Changing a nanobody one trial at a time

The target is a bacterial carboxypeptidase regulatory-like domain-containing protein: MPAARNALLAAACLLPAFASAGEIYGRVTFAGASVGEGVEVVAACGARAYPPVKTDKTGGYHLVVDETGKCQLTISYQGETASMGIASYEDAAQADVVLEKKDGKLVARRR

The binder starts as this nanobody, numbered sequentially along the chain: QVQLVESGGGSVQPGGSLRLSCVVSGYTISSGAVGWFRQVPGKGLEWVSGILGSISLPYYADSVKGRFTISQDNAKNTVYLQMNSLKPEDTAMYYCAAGTYLDFRGPGFDYWGKGTQVTVSS

Backbone model:
């Protein structure tokens, strides 16, 4: 029963169809090749980190984020993680990700 | 039905270490998120650290990066917070929380522990 047990959002349930959701999608590659199926991708934005999604057979991913603004995208590849900044908009945003090793560390950048 | 029990708090000198435990029952930590928050009397709740349980992905507040480490033991359904290089400003009641999302502000967590006191003083 911590002090954070405040009832802040009593009125938010009245209009359920109408909150904007950001969509972020793209493909993940490593060394010029698709990472393939099963690579974990996470978006963390100002309010929260969202549940991970997995890449499909083409290395493609799709995230739904219930907020707009600055986010961090984290990719978990072969036991390592790499992050990059992205933005969530009301419309879908494409973010293709290039993973590479620099100085022995996995790094991510937007294509 | 869901219970979170923190332990491992206590008094320590500056520079010391403590390990907090959050034992969770009635909720599978590998399917959700667990966060640590702290509160000094008269101040608001401050996010400390969190972990996305399905891939063990940790997150840290800037004030604790490099000093604190969050981890999980799925077999014991327990989350740990290893606190090193403790400072007087780390003195607070520490709470763990569990839910589907890792909410950095707190309200999105469904379940809360009762807290464990950490006191850092000479």
């Amino acid at each position: 029963m911590p002090a954070a047990r405040n009832a802040l959002l009593a009125a938010a349930c009245l209009l359920p169809a109408f909150a904007s959701a950001g969509e972020i999608y793209g493909r993940v590659t490593f060394a010029g090749a698709s990472v393939g199926e099963g690579v974990e991708v996470v978006a963390a934005c100002g309010a929260r980190a969202y549940p991970p999604v997995k890449t499909d057979k083409t290395g493609g991913y799709h995230l739904v984020v219930d907020e707009t603004g600055k986010c961090q995208l984290t990719i978990s590849y072969q036991g390592e993680t790499a992050s990059m900044g992205i933005a969530s908009y009301e419309d879908a945003a494409q973010a293709d990700v290039v993973l590479e090793k620099k100085d022995g560390k996995l790094v991510a950048r937007r294509r | 039905q869901v219970q979170l029990v923190e332990s491992g708090g206590g008094s320590v000198q500056p520079g010391g270490s403590l390990r907090l435990s959050c034992v969770v029952s009635g909720y599978t930590i590998s399917s959700g998120a667990v966060g640590w928050f702290r509160q000094v009397p008269g101040k608001g709740l401050e996010w400390v650290s969190g972990i996305l349980g399905s891939i063990s992905l940790p997150y840290y507040a800037d004030s604790v990066k490099g000093r604190f480490t969050i981890s999980q033991d799925n077999a014991k359904n327990t989350v740990y917070l290893q606190m090193n290089s403790l400072k007087p400003e780390d003195t607070a009641m520490y709470y763990c929380a569990a839910g589907t999302y890792l909410d950095f502000r707190g309200p999105g967590f469904d379940y809360w522990g009762k807290g464990t006191q950490v006191t850092v003083s000479s």

Every structure here, and every gain, loss or tie, is computed rather than measured.

The first trial pairs S54->R in CDR2 with Y101->L in CDR3, and binding is expected to fall far below that of the starting design, our parent. In the parent, S54 only grazes the target's P52, while Y101 lies against the target's R48, Y50 and P51. The variant has no dependable docked position, and with both swaps made together we cannot divide the blame.

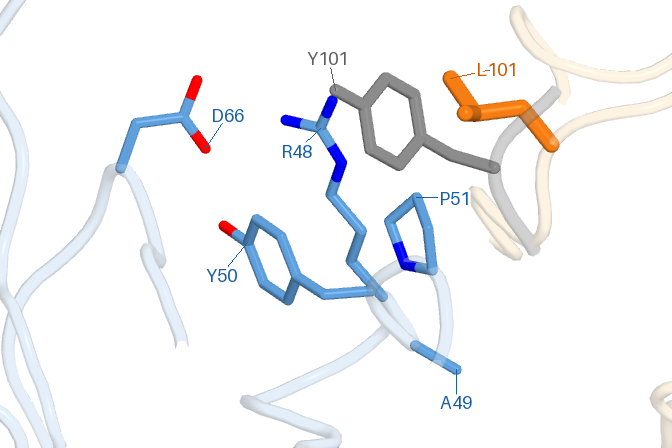
Y101->L near the target's R48, Y50 and P51, with the old side chain gray, the new one orange and target residues blue. These views use one predicted model apiece and draw its polar contacts as dashes; the description keeps to bonds found in a majority of the models.

Next is Y101->L alone, and honestly, the prediction looks like a step backward. Again the binder's placement is uncertain. Leucine is hydrophobic, but it probably cannot replace the broad, flat ring that tyrosine offers the target's R48, Y50 and P51.

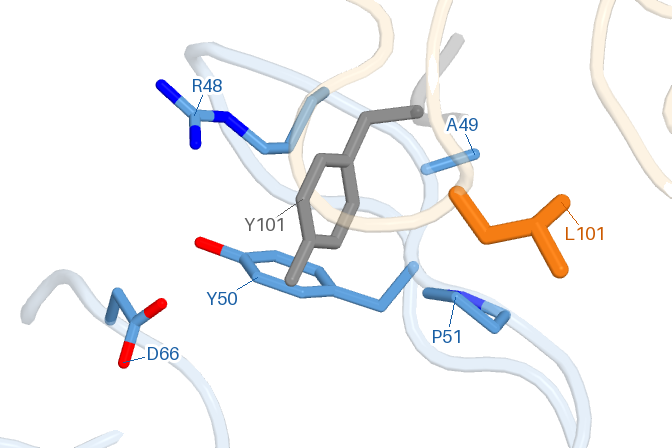
Y101->L laid onto the parent's pose, beside the target's R48, Y50 and P51.

For Y59->R in CDR2, the model says the interface weakens sharply. The tyrosine covers the target's A44 and A49, and with arginine no reliable arrangement emerges. Alanines offer a charged group nothing to pair with, so I suspect this patch prefers a ring.

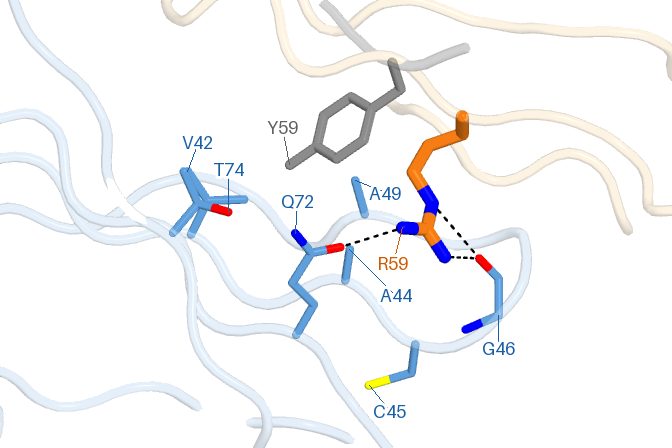
Y59->R with the target's V42, A44, A49 and T74.

With L102->A in CDR3 comes a large predicted loss of affinity. L102 makes a main-chain hydrogen bond with the target's A49 and rests its side chain on that same residue. Alanine could in principle keep the bond, yet the complex becomes ill defined, which suggests that the side chain's bulk matters too.

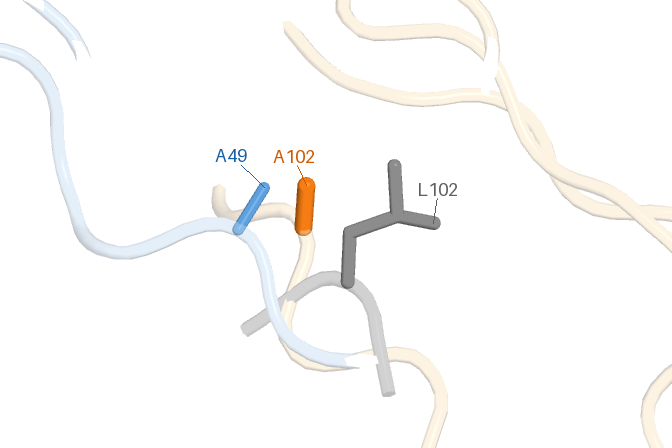
L102->A beside the target's A49.

The form carrying S54->A and I55->M, both in CDR2, is predicted to perform worse than the parent. A54 now sits against the target's P52, and M55 keeps the isoleucine's contacts with the target's E40 and P52 while reaching V42 and S76. The wider contact does not explain the decline, and neither swap can be singled out.

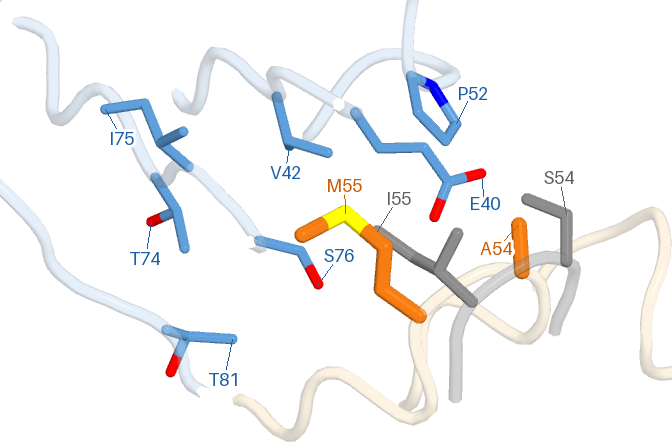
S54->A and I55->M with the target's E40, V42, P52 and S76.

Once F109->M is made in CDR3, binding is expected to increase. Neither phenylalanine nor methionine touches the target consistently here, so the contacts give no explanation; an effect on how the loop sits is only a guess. This variant becomes the parent.

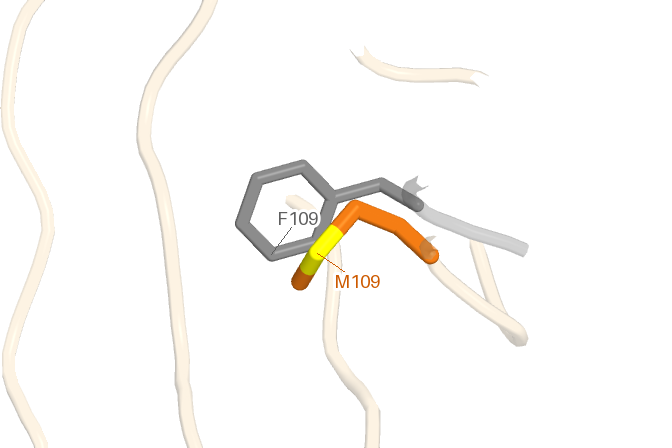
F109->M, with no target residue close enough to be drawn.

F104->L, also in CDR3, looks like a long step backward in the prediction. F104 hydrogen-bonds through its main chain to that of the target's A47, and its ring spreads over A47, R48 and A49. With leucine the binder finds no convincing seat. As at binder position 101, an aliphatic side chain seems a poor substitute for a flat ring.

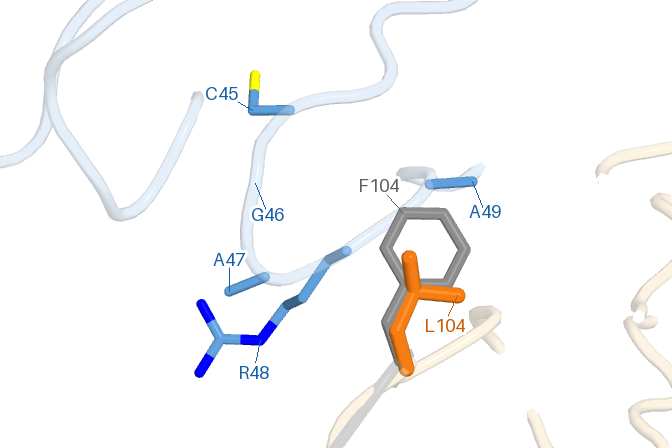
F104->L laid onto the parent's pose, by the target's A47, R48 and A49.

Combine L57->F in CDR2 with F104->Y, and the model says the interface is much weaker. L57 normally nestles against the target's V42 and T74, and F104 against A47 through A49; the variant cannot be placed with any assurance. Both swaps add bulk, one as a ring and the other as a hydroxyl, and either could be the trouble.

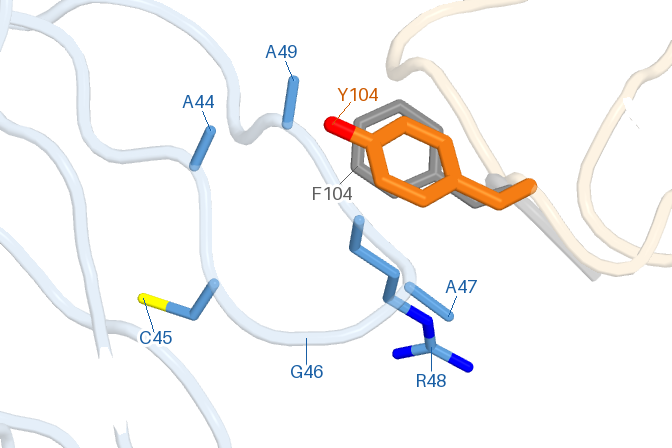
F104->Y with the target's A47, R48 and A49.

F104->Q gives a steep predicted loss in affinity, again without a trustworthy complex. Glutamine still has the main-chain atoms for the bond to the target's A47, but it puts a flexible, polar group where the ring was. Taken with the other swaps here, this suggests that the surface suits a plain phenyl ring.

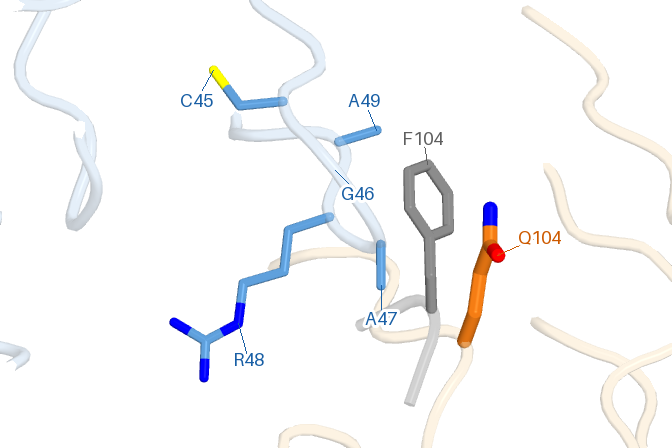
F104->Q with the target's A47, R48 and A49.

With Y59->L and the CDR3 swap T100->Y, the binder is predicted to do far worse than the parent, and its docking is unresolved. The pair removes the ring over the target's A44 and A49 and adds a bulky one where T100 only brushes the target's P51. That fits a need for an aromatic at binder position 59, although crowding at 100 could also account for it.

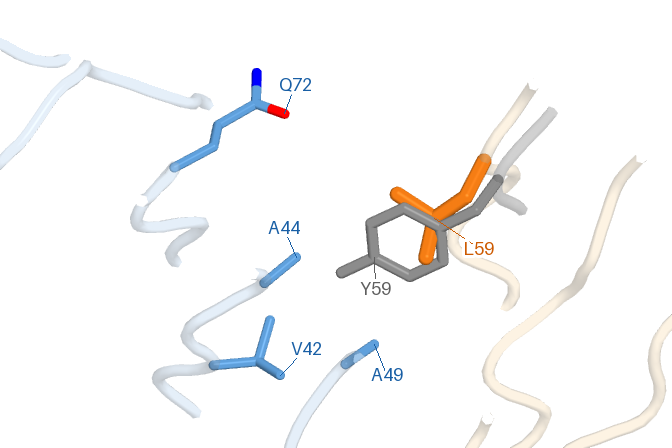
Y59->L with the target's V42, A44 and A49.

When L102->F is introduced, binding is expected to drop a long way. The model can no longer settle on a complex, so the leucine's hydrogen bond and side-chain contact with the target's A49 have no clear successors. Since the smaller alanine also fares badly, I infer a fairly narrow preference for size and shape.

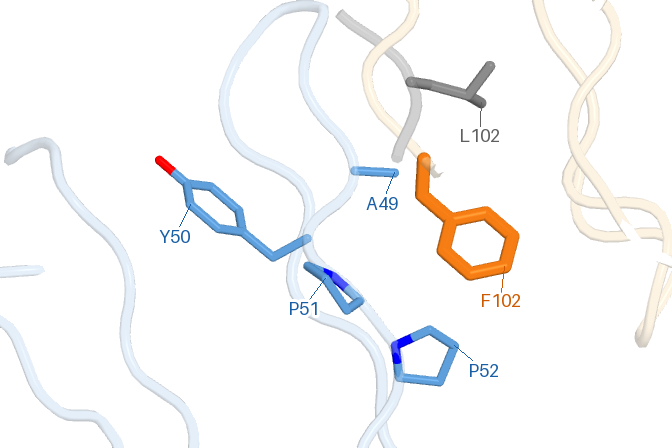
L102->F with the target's A49, Y50, P51 and P52.

I55->D together with Y101->P looks like a major computed setback, with no well-defined binding mode. In this parent, I55 leans on the target's E40 and S76, so aspartate would bring one negative charge up to another. Proline removes the ring from the target's R48, Y50 and P51 and constrains the CDR3 backbone. Both are plausible causes, and the trial does not separate them.

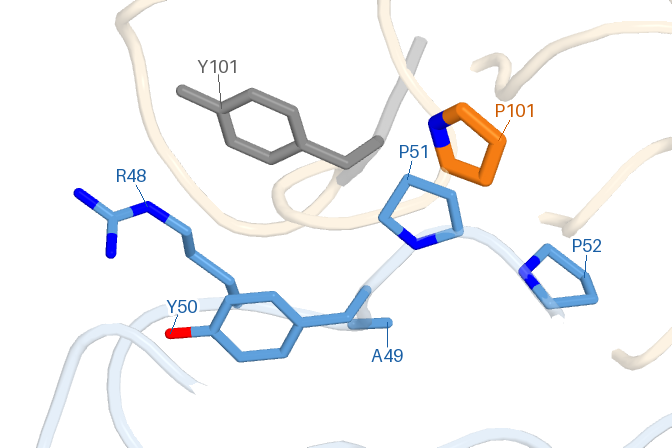
Y101->P laid onto the parent's pose, by the target's R48, Y50 and P51.

For L52->F in CDR2, the model says the interface is about as strong as before. The ring keeps the leucine's contacts with the target's V42 and A49 and extends to Y50, P51 and P52, while the binder's T100 closes onto P51. However, the binder's R105 now lies near the target's R48, and repulsion between them may offset the extra packing. The parent keeps its leucine.

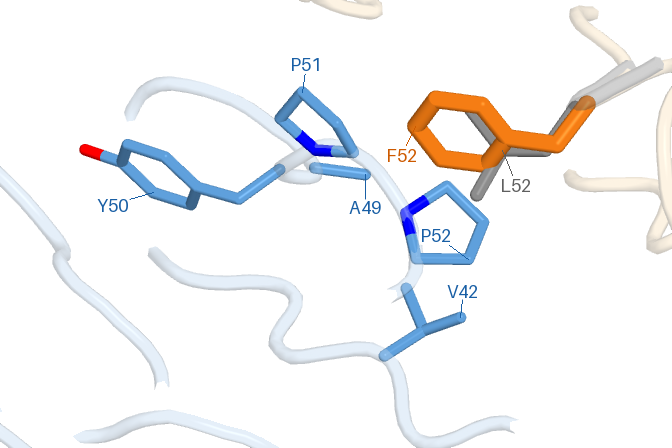
L52->F with the old binder laid onto the new pose, among the target's V42, A49, Y50, P51 and P52.

L57->E brings a large predicted loss of affinity and leaves the binder's position in doubt. The leucine lies across the target's V42 and T74, both of which offer methyl groups. A carboxylate there would probably have to shed water without gaining a charged partner.

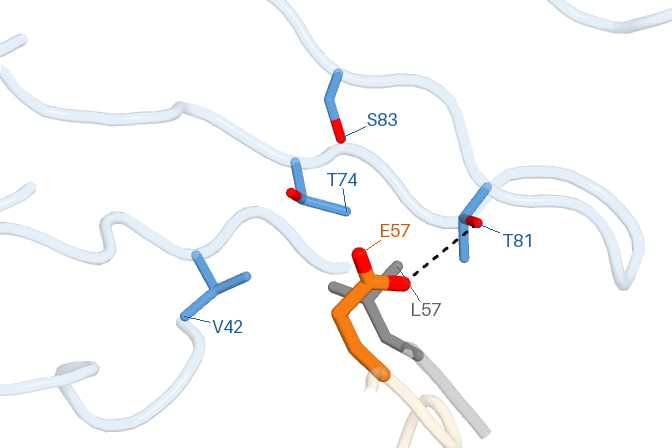
L57->E with the target's V42 and T74.

On its own, S54->R is predicted to perform better than the parent. In this background the serine hydrogen-bonds to the target's E40. Arginine forms a salt bridge with it instead, hydrogen-bonds to the backbone of the target's P52 and lies against that proline, so both its charge and its length appear useful. The same swap was part of the poor first trial, but there it came with Y101->L and without M109. R54 joins M109 in the parent.

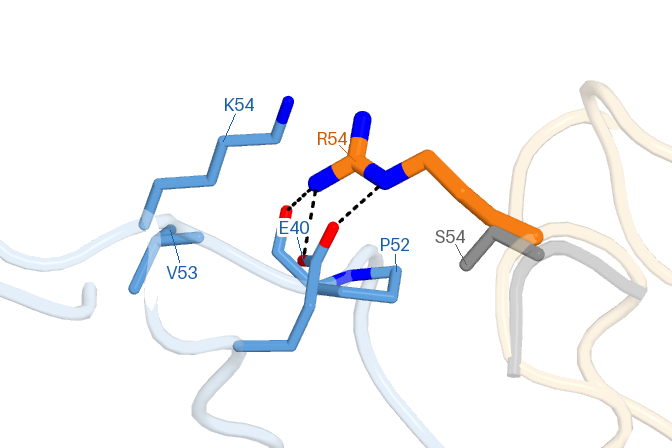
S54->R with the target's E40 and P52.

Once R54->G and T100->D are made together, binding is expected to decrease greatly. Glycine gives up the arginine's hold on the target's E40 and P52, and D100 skims the target's P51 much as threonine did. The binder's L52 also loses touch with the target's A49. Losing the arginine is the most obvious explanation, but the aspartate may contribute.

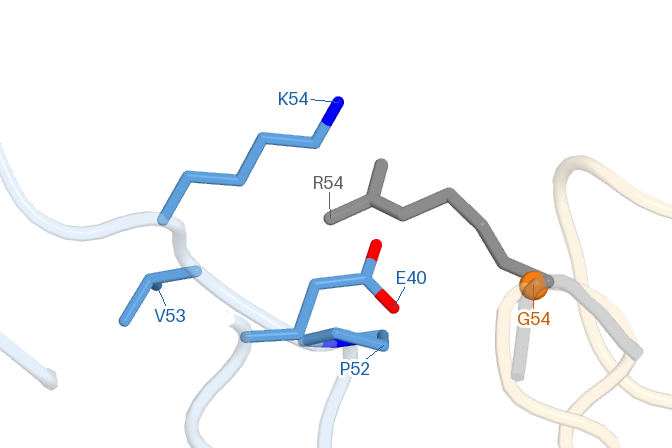
R54->G with the target's E40 and P52.

L52->I paired with P107->D in CDR3 looks like an improvement in the prediction. I52 keeps the target's A49 and trades V42 for P52. P107 has no lasting contact in the parent, whereas D107 makes a backbone hydrogen bond with the target's R5, and the binder's unchanged D103 gains a salt bridge with the target's R48. These polar links may help anchor CDR3, though neither swap can take the credit alone. Both are carried forward.

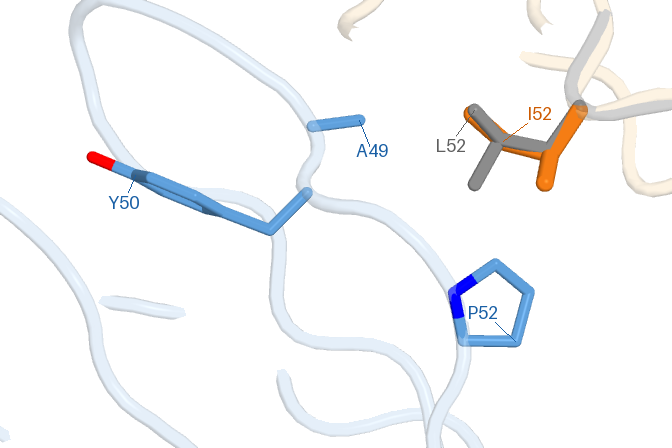
L52->I with the old binder laid onto the new pose, beside the target's A49, Y50 and P52.

The best design overall carries L52->I, S54->R, P107->D and F109->M, and is predicted to bind far better than the start, with a confidently modelled interface: QVQLVESGGGSVQPGGSLRLSCVVSGYTISSGAVGWFRQVPGKGLEWVSGIIGRISLPYYADSVKGRFTISQDNAKNTVYLQMNSLKPEDTAMYYCAAGTYLDFRGDGMDYWGKGTQVTVSS

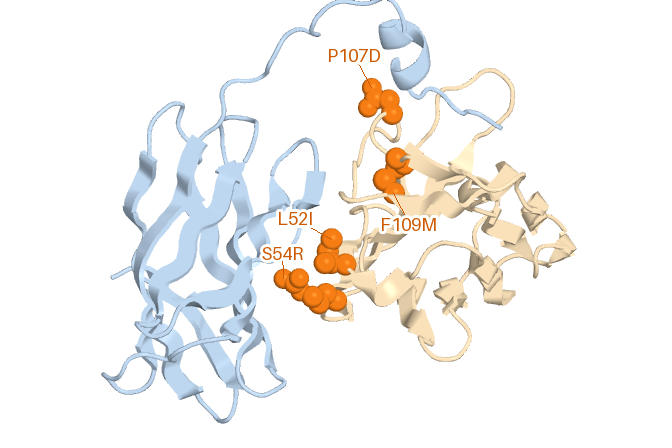
The whole final complex, with the target pale blue, the binder pale orange and the side chains that differ from the start as orange spheres.

What the predictions favor is a close, largely nonpolar fit along the target's stretch from A47 to P52 and the neighboring strand surface. The binder's L102 and F104 supply main-chain hydrogen bonds to the target's A49 and A47, and their side chains seem to matter as well: leucine at 102, and phenylalanine at 104. Tyrosine is favored at binder position 101, over the target's R48, Y50 and P51, and at 59, over A44 and A49. Leucine at 57 suits the target's V42 and T74. Binder position 52 is more forgiving among the hydrophobic residues tried, while 55 stays isoleucine, with its alternatives tested only in pairs.

Around that core, the predictions favor charges with a partner: the binder's R54 with the target's E40, and D103 with the target's R48. In the final model the binder's D107 and M109 also make backbone hydrogen bonds with the target's R5, and the framework meets the target's N terminus, Y95 and W112 at P2 and G113 at M1. They argue against charges on the nonpolar patches under binder positions 57 and 59, against removing the rings at 59, 101 and 104, and against a much smaller or bulkier residue at 102. Extra contact alone, as with M55 or F52, is no assurance of better predicted binding.